User: The target is bacterial FabG, a 3-oxoacyl-[acyl-carrier-protein] reductase: MTSAQRTVLISGANKGIGLETARQLAAEGYRVYVGTRDLANGQAAIESLHLPDADLRAIQLDVTDAASVAAAAAQIDAEVGQLDVLINNAGIAIDLAPPSQVGLDKMRQTYDVNVYGPITLTQAMLPLLRKAQTRVVVNLSSELGSTTLHGYPDFAYYGVNLAAYNMSKAALNMYTVLLAKELRDEGFHINAINPGYTATDLNNHQGTRSVQQAAAVVVKYATLDKSGPNGGFYTDGGAMPW

The starting design is a 65-residue minibinder: MRSKEYEKALKILKKLAEKFKDHPEASYIRDLVEAFEKEKGDDNLATLKFRVSEVKLDFGADDVQ

In silico complex, binder last:
């Protein structure tokens, strides 16, 4: 039995997988900060969960805005004084052009959110994470960022050649590996997660997997004990190749 | 030119665009519909299917068929 409630921050948590992850963690008794660019949207999202006894808190957070990130860290420090789990969930996928034609404006926009966002947010939250006994960072990545899997023509997403998105997730994967290695003696569990797919990889195979199933993968790697992995790439079926 | 499979996936994407037309973070779905409507064949079918799945997960809309 832990003596204190554990605290989670989720970026981009006002909808989709981020919100469902917040719901599942809050239902398990975590204090959950729902990171949202617009506070009104975050409040509405929390109310839509119908969990009146849960500790769900909207917090203004735009991962591309250094002042917003600093303010969120200061708010969590003032209200709680530590952070047990950081979930870098905010992400975008805005490109359609093949690699030979991808525009650098799309690349920059994608990297600002998917790469620099997690880096900036993680750096800002490290002081709070270091105050916790369980120190967990979950990076929402994608199998689309696996350079290994894209080498196999029978990979379910072999034909998905989103240069900005796929490269951004590969970059996030490398950041995950490097940070996990740097902090290995500080008791961190820092992993990249593909929430994506199992029974619903593509619509024409088995339909779309549920948001609840995708969030459950994130929750699994957000709720690790001290024996859990550090510096890996995972889905609900286990380890994935980089 | 475009297969029945492409048309089915595009129809689902259009339903998602309509369902979330007033959502402040959903304007990109209409941009996706416009982009995929301009395709003349199936070269981007895999990407279209991926984007349908991604939008469903992004908005918790796995019930749209």
């Amino acid at each position: 039995m832990t003596s204190a409630q554990r605290t989670v921050l989720i970026s981009g948590a006002n909808k989709g997988i981020g919100l469902e992850t917040a719901r599942q963690l809050a239902a398990e008794g975590y204090r959950v900060y729902v990171g949202t660019r617009d506070l009104a949207n975050g409040q509405a999202a929390i109310e839509s969960l119908h969990l009146p006894d849960a500790d769900l808190r909207a917090i203004q957070l735009d991962v591309t805005d250094a002042a917003s990130v600093a303010a969120a860290a200061a708010q969590i420090d003032a209200e709680v004084g530590q952070l047990d789990v950081l979930i870098n969930n905010a992400g975008i996928a805005i490109d359609l052009a093949p690699p030979s034609q991808v525009g650098l404006d799309k690349m920059r926009q994608t990297y600002d959110v998917n790469v620099y966002g997690p880096i900036t947010l993680t750096q800002a939250m490290l002081p709070l994470l270091r105050k916790a006994q369980t120190r967990v960072v979950v990076n929402l990545s994608s199998e689309l960022g696996s350079t290994t899997l894209h080498g196999y023509p029978d990979f379910a997403y072999y034909g998905v050649n989103l240069a900005a998105y796929n490269m951004s997730k590969a970059a996030l994967n490398m950041y995950t590996v490097l940070l996990a290695k740097e902090l290995r003696d500080e008791g961190f569990h820092i992993n990249a997660i593909n929430p994506g797919y199992t029974a619903t990889d593509l619509n024409n195979h088995q339909g779309t997997r549920s948001v609840q199933q995708a969030a459950a993968v994130v929750v699994k790697y957000a709720t690790l004990d001290k024996s859990g992995p550090n510096g890996g790439f995972y889905t609900d079926g286990g380890a994935m190749p980089w | 030119m475009r297969s029945k499979e492409y048309e089915k996936a595009l129809k689902i994407l259009k339903k998602l665009a309509e369902k979330f037309k007033d959502h402040p973070e959903a304007s990109y779905i209409r941009d996706l519909v416009e982009a995929f409507e301009k395709e003349k064949g199936d070269d981007n079918l895999a990407t279209l299917k991926f984007r349908v799945s991604e939008v469903k997960l992004d908005f918790g809309a796995d019930d749209v068929q």

How does it sit?

Reply: Mostly on its third helix. Binder Phe50 rests against target Leu144, Val160 and Leu162, while binder Leu57 pairs backbones with target Ile17. Binder Glu25, Asp58 and Phe59 gather around target Lys15. All structures and outcomes here are computed, not measured.

User: Binder Glu25 hydrogen-bonds to target Asn14 and lies against Lys15. Is E25L likely to make the binder stickier?

Reply: No, likely far less sticky. No reliable pose emerges, so the new contacts are unknown. Leucine presumably cannot replace a carboxylate at this polar patch. The start remains the baseline.

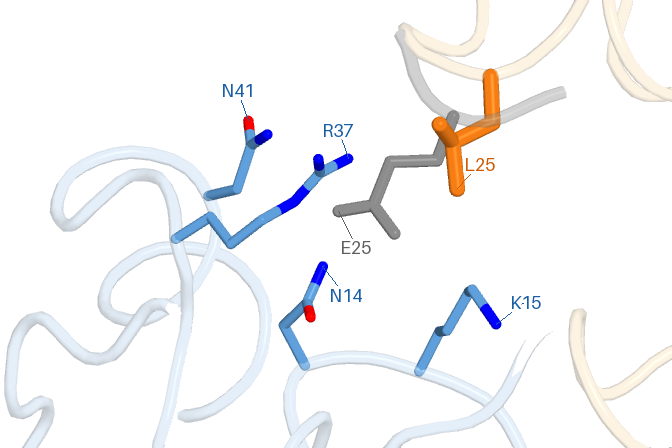
E25L near target Asn14, Lys15, Arg37 and Asn41, with the old side chain gray, the new orange and target residues blue. Here and below, any dashes link polar atoms that lie close in one sampled model; the text follows the consensus of the predictions, so the two can differ.

User: Binder Glu5 has no consistent target contact. Would E5L be considered affinity-maturing?

Reply: No, predicted affinity stays about flat. Leucine only grazes target Leu202, probably burying too little to matter, and is not kept.

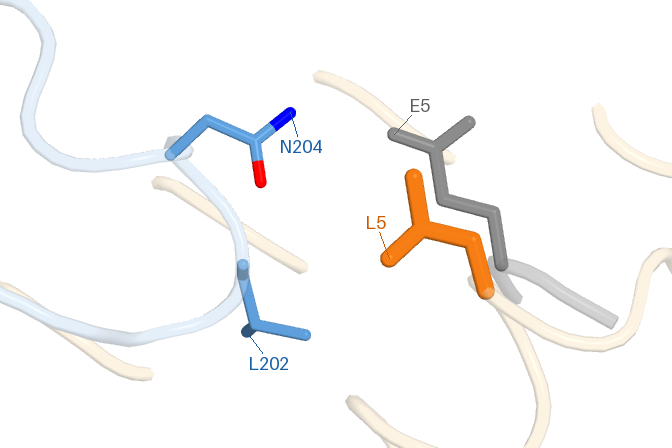
E5L near target Leu202 and Asn204.

User: Binder Phe59 leans on target Lys15. Is binding impaired by F59H?

Reply: Yes, predicted binding is impaired. Histidine just brushes target Gly16, and binder Glu25 stops packing against Lys15. A smaller, more polar ring may cover the lysine's hydrocarbon stem poorly.

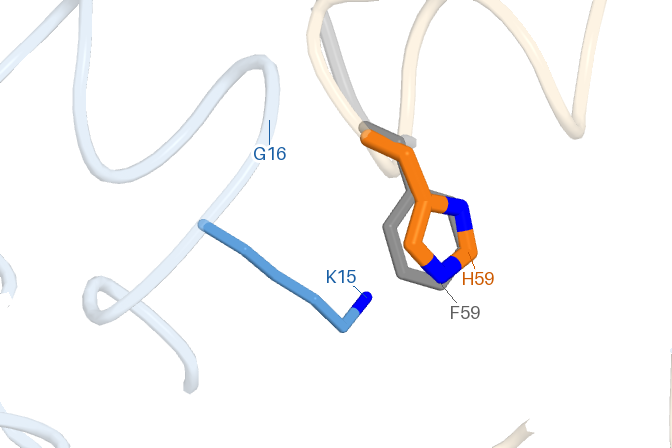
F59H beside target Lys15 and Gly16.

User: Binder Glu54 skims target Ala93. Is E54F likely to make the binder stickier?

Reply: Yes, likely stickier. The ring nestles against target Ile92, Ala93, Tyr165 and Tyr197, apparently filling a hydrophobic pocket that glutamate leaves unused. Binder Glu25 also gains a salt bridge to target Arg37. This becomes the baseline.

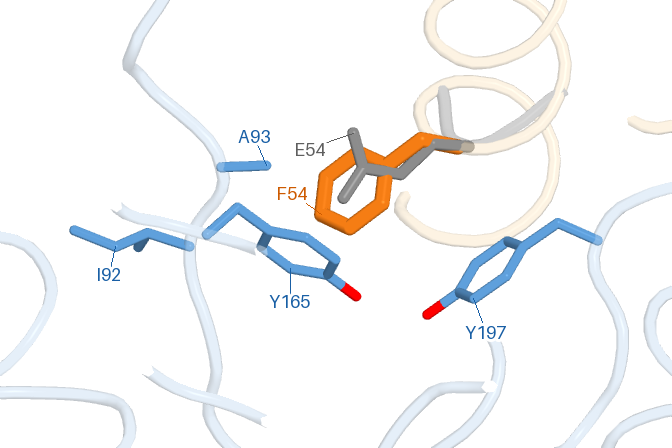
E54F among target Ile92, Ala93, Tyr165 and Tyr197.

User: Binder Phe50 now contacts target Leu144, Tyr157, Val160, Leu162, Tyr165 and Tyr197. Would F50L mature affinity?

Reply: No, it sharply erodes predicted affinity. Leucine loses Leu162 and Tyr165, suggesting that it takes a broad ring to span this surface.

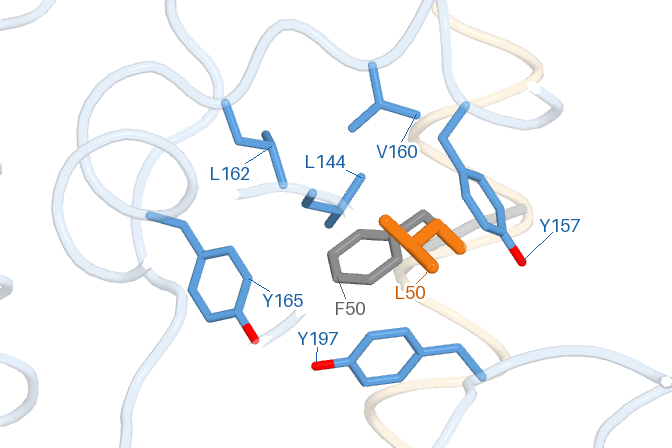
F50L among target Leu144, Tyr157, Val160, Leu162, Tyr165 and Tyr197.

User: Back to binder Phe59, on target Lys15. Is binding impaired by F59Q?

Reply: Yes, in the prediction. Glutamine only grazes target Lys15 and Gly16, and binder Glu25 loses its salt bridge to Lys15. Like histidine, it seems a poor substitute for a nonpolar face.

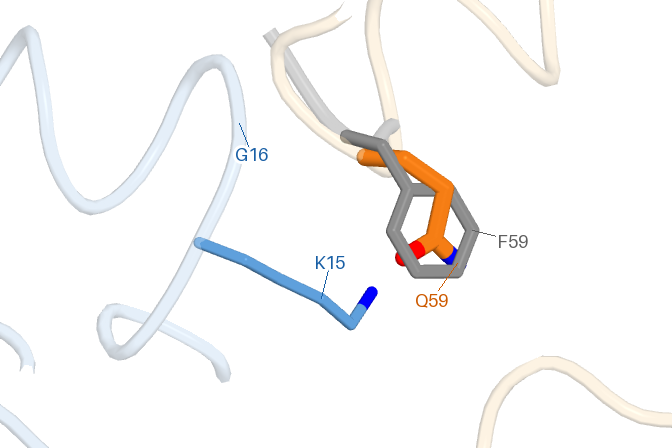
F59Q beside target Lys15 and Gly16.

User: Binder Phe54 sits against target Ile92, Ala93, Tyr165 and Tyr197. Is F54R likely to add stickiness?

Reply: No, the variant is likely less sticky. Arginine hydrogen-bonds to Tyr165 but gives up the packing, apparently a poor trade in a hydrophobic pocket.

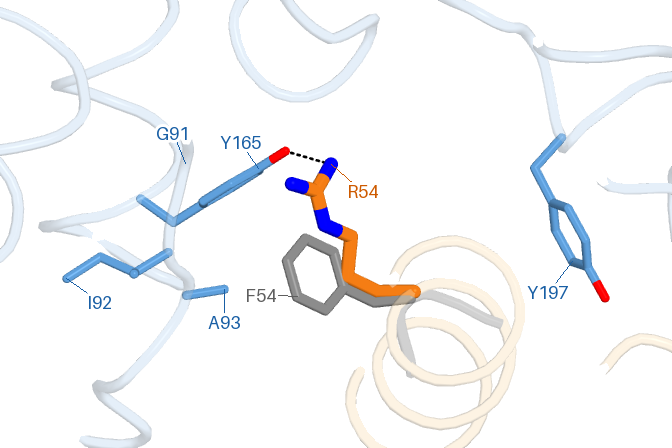
F54R near target Gly91, Ile92, Ala93, Tyr165 and Tyr197.

User: Would F54V, replacing that same ring, be affinity-maturing?

Reply: No, predicted affinity falls steeply. Valine reaches only target Tyr197, and binder Phe50 loses target Tyr165. Hydrophobicity without bulk seems insufficient, so Phe54 stays.

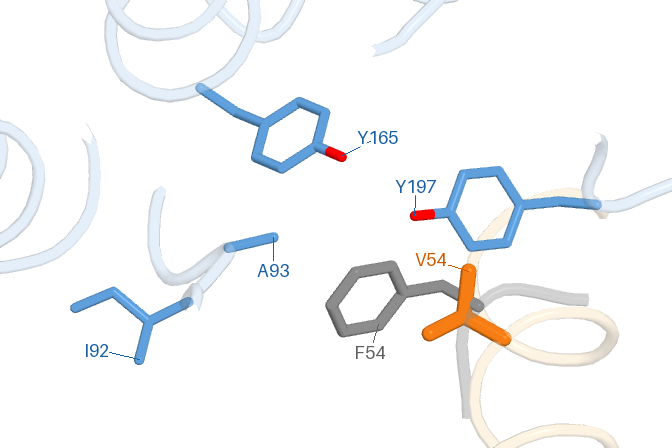
F54V among target Ile92, Ala93, Tyr165 and Tyr197.

User: Binder Ser53 touches and hydrogen-bonds to target Thr208 and Tyr197, the latter through its backbone, while binder Phe59 rests on target Lys15. Is binding impaired by S53L/F59E?

Reply: Yes, it is expected to weaken. Leu53 retains only packing on Tyr197. Glu59 forms a salt bridge with Lys15, but binder Glu25 loses its hold on that lysine and on target Asn14. The acids may compete, though either edit could be responsible.

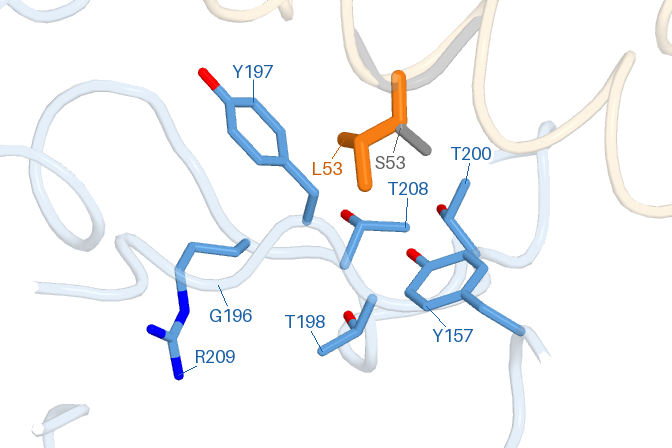
S53L with nearby target residues including Tyr197 and Thr208.

User: Binder Ala46 touches target Gly159. Binder Leu57 pairs backbones with target Ile17 and contacts Ile17, Tyr197, Thr208, Val211 and Ala214. Is A46S/L57Y likely to be stickier?

Reply: No, likely less sticky. Ser46 still touches Gly159. Tyr57 keeps the backbone pairing but shifts toward target Arg209 and Ser210, no longer packing on Ile17 or Ala214. It may be too large for that niche, but the edits are not separated.

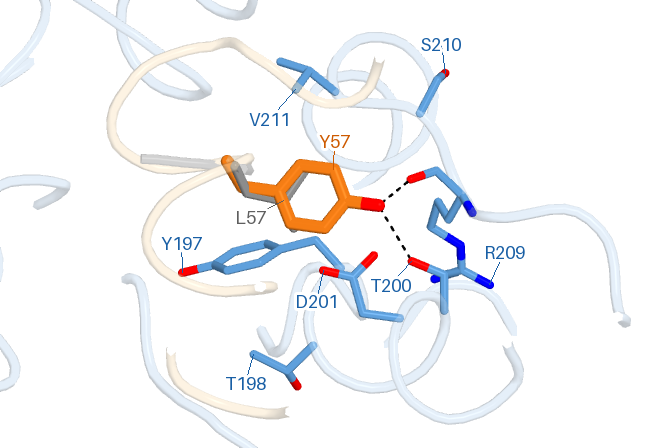
L57Y with nearby target residues including Tyr197, Arg209, Ser210 and Val211.

User: Binder Arg51 hydrogen-bonds to the backbones of target Ala93 and Asp95, forms a salt bridge with Asp95, and touches Ala93 and Leu162. Binder Lys56 rests on target Thr208. Would R51F/K56I mature affinity?

Reply: Yes, predicted affinity improves, making this the baseline. Phe51 lies against target Ala93, Leu96 and Leu162, while Ile56 brushes target Val211. Added nonpolar burial plausibly outweighs the lost polar bonds, including some from binder Glu25, though neither edit can be credited alone.

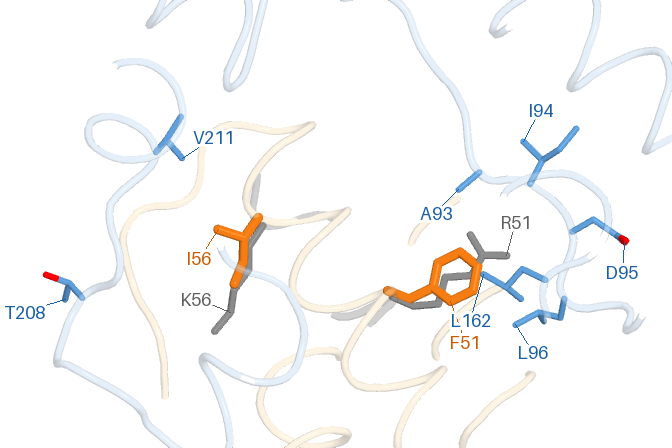
R51F/K56I with target residues including Ala93, Asp95, Leu96, Leu162, Thr208 and Val211.

User: Binder Tyr28 now hydrogen-bonds to the backbone of target Ala93. Is binding impaired by Y28F?

Reply: No, it is predicted to be preserved. Phenylalanine settles on target Ile94, which may offset the missing hydroxyl. The baseline keeps tyrosine.

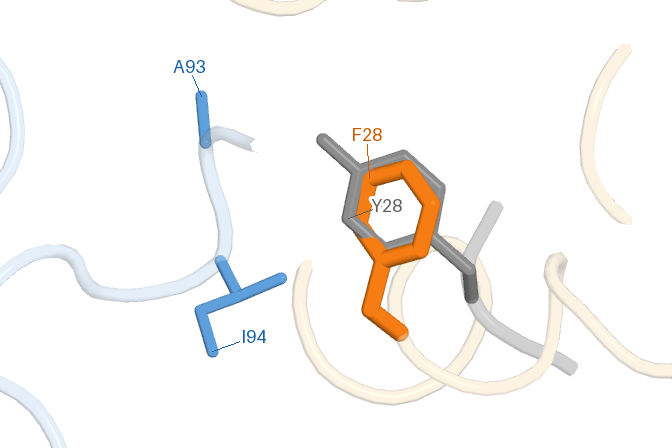
Y28F beside target Ala93 and Ile94.

User: Is Y28R, replacing that same Ala93-bonded tyrosine, likely to be stickier?

Reply: No, likely less sticky. Arginine also reaches target Ile94, while binder Glu25 switches its salt bridge from target Lys15 to Arg37. An uncharged ring may suit this spot better.

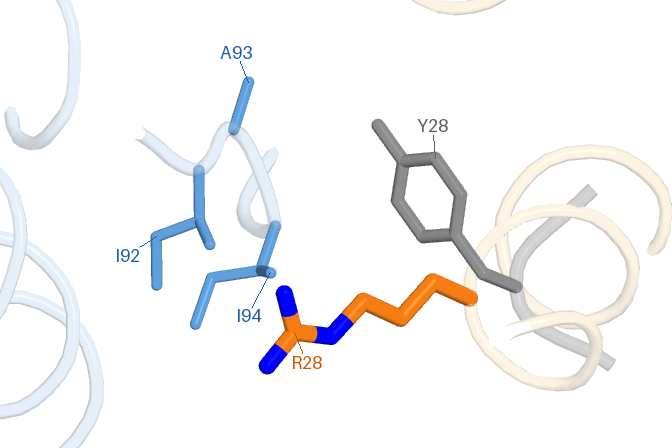
Y28R beside target Ile92, Ala93 and Ile94.

User: Binder Glu5 still has no lasting target contact. Would E5H be affinity-maturing?

Reply: Yes, it raises predicted affinity and becomes the baseline. Histidine makes no consistent contact either. Binder Tyr28 trades its hydrogen bond for packing on target Ile94, and binder Ala35 meets target Leu96, but the contacts offer no direct explanation.

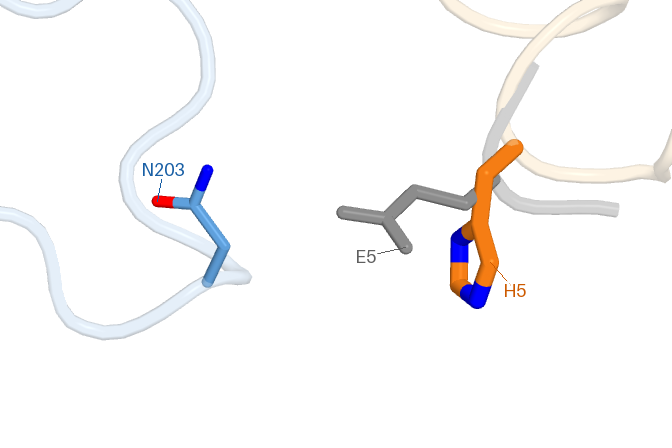
E5H near target Asn203.

User: Binder Glu25 engages target Asn14, Lys15 and Arg37. Binder Asp62 touches target Ser210 and Val211, hydrogen-bonding to Tyr197 and the Val211 backbone. Is binding impaired by E25D/D62E?

Reply: Yes, modelled binding is impaired. Asp25 only skims Lys15, and Glu62 finds no stable partner. Both retain their charge, so side-chain length probably matters at one or both sites.

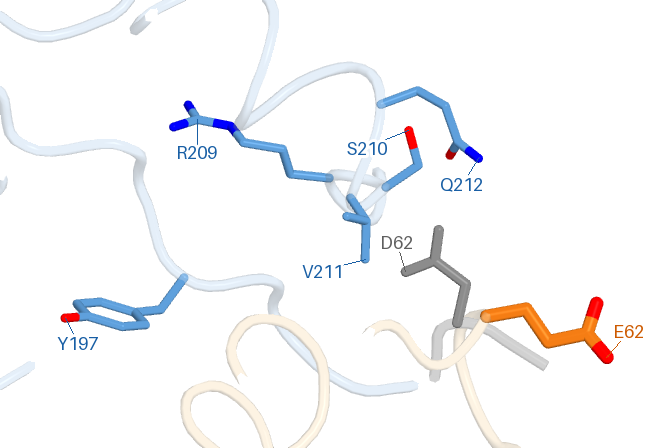
D62E near target Tyr197, Arg209, Ser210, Val211 and Gln212.

User: Binder His23 rests on target Lys15, and binder Pro24 grazes target Asn41. Is H23E/P24S likely to be stickier?

Reply: No, likely about unchanged. Neither new residue holds a target contact, suggesting that the old ones are peripheral. The pair is not kept.

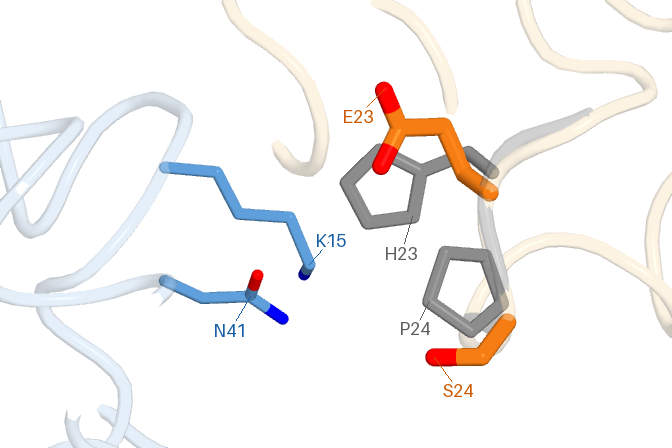
H23E/P24S near target Lys15 and Asn41.

User: Which design comes out best, and what does this target want?

Reply: E5H/R51F/E54F/K56I, with a confident modelled interface and far better predicted binding than the start: MRSKHYEKALKILKKLAEKFKDHPEASYIRDLVEAFEKEKGDDNLATLKFFVSFVILDFGADDVQ

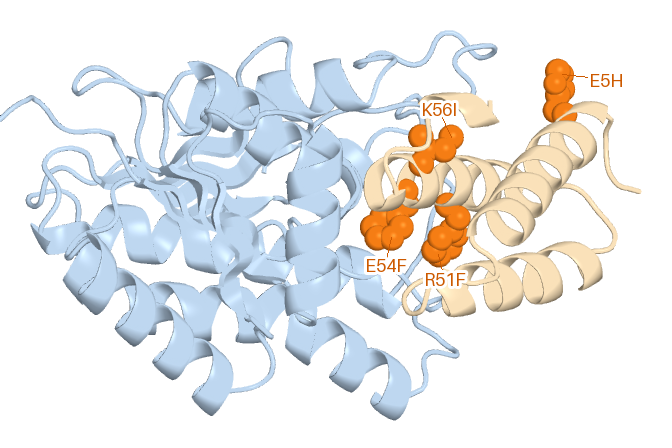
The final complex, with the target pale blue, the binder pale orange and side chains differing from the start as orange spheres.

The predictions favor a hydrophobic third helix. Large aromatics carry it: binder Phe50 against target Leu144, Leu162 and Tyr165, and binder Phe54 against target Ile92 and Ala93. Binder Phe51 extends this face to target Leu96, though its benefit appears only together with Ile56.

Around target Lys15, they favor a long acid at binder position 25 and phenylalanine at 59. Position 28 accepts tyrosine or phenylalanine, and His5 helps for unclear reasons. Binder Ser53, Leu57 and Asp62 look worth retaining, on evidence from paired edits only.

They disfavor smaller aliphatics at binder positions 50 and 54, charge at 54, arginine at 28, leucine at 25 and polar replacements at 59.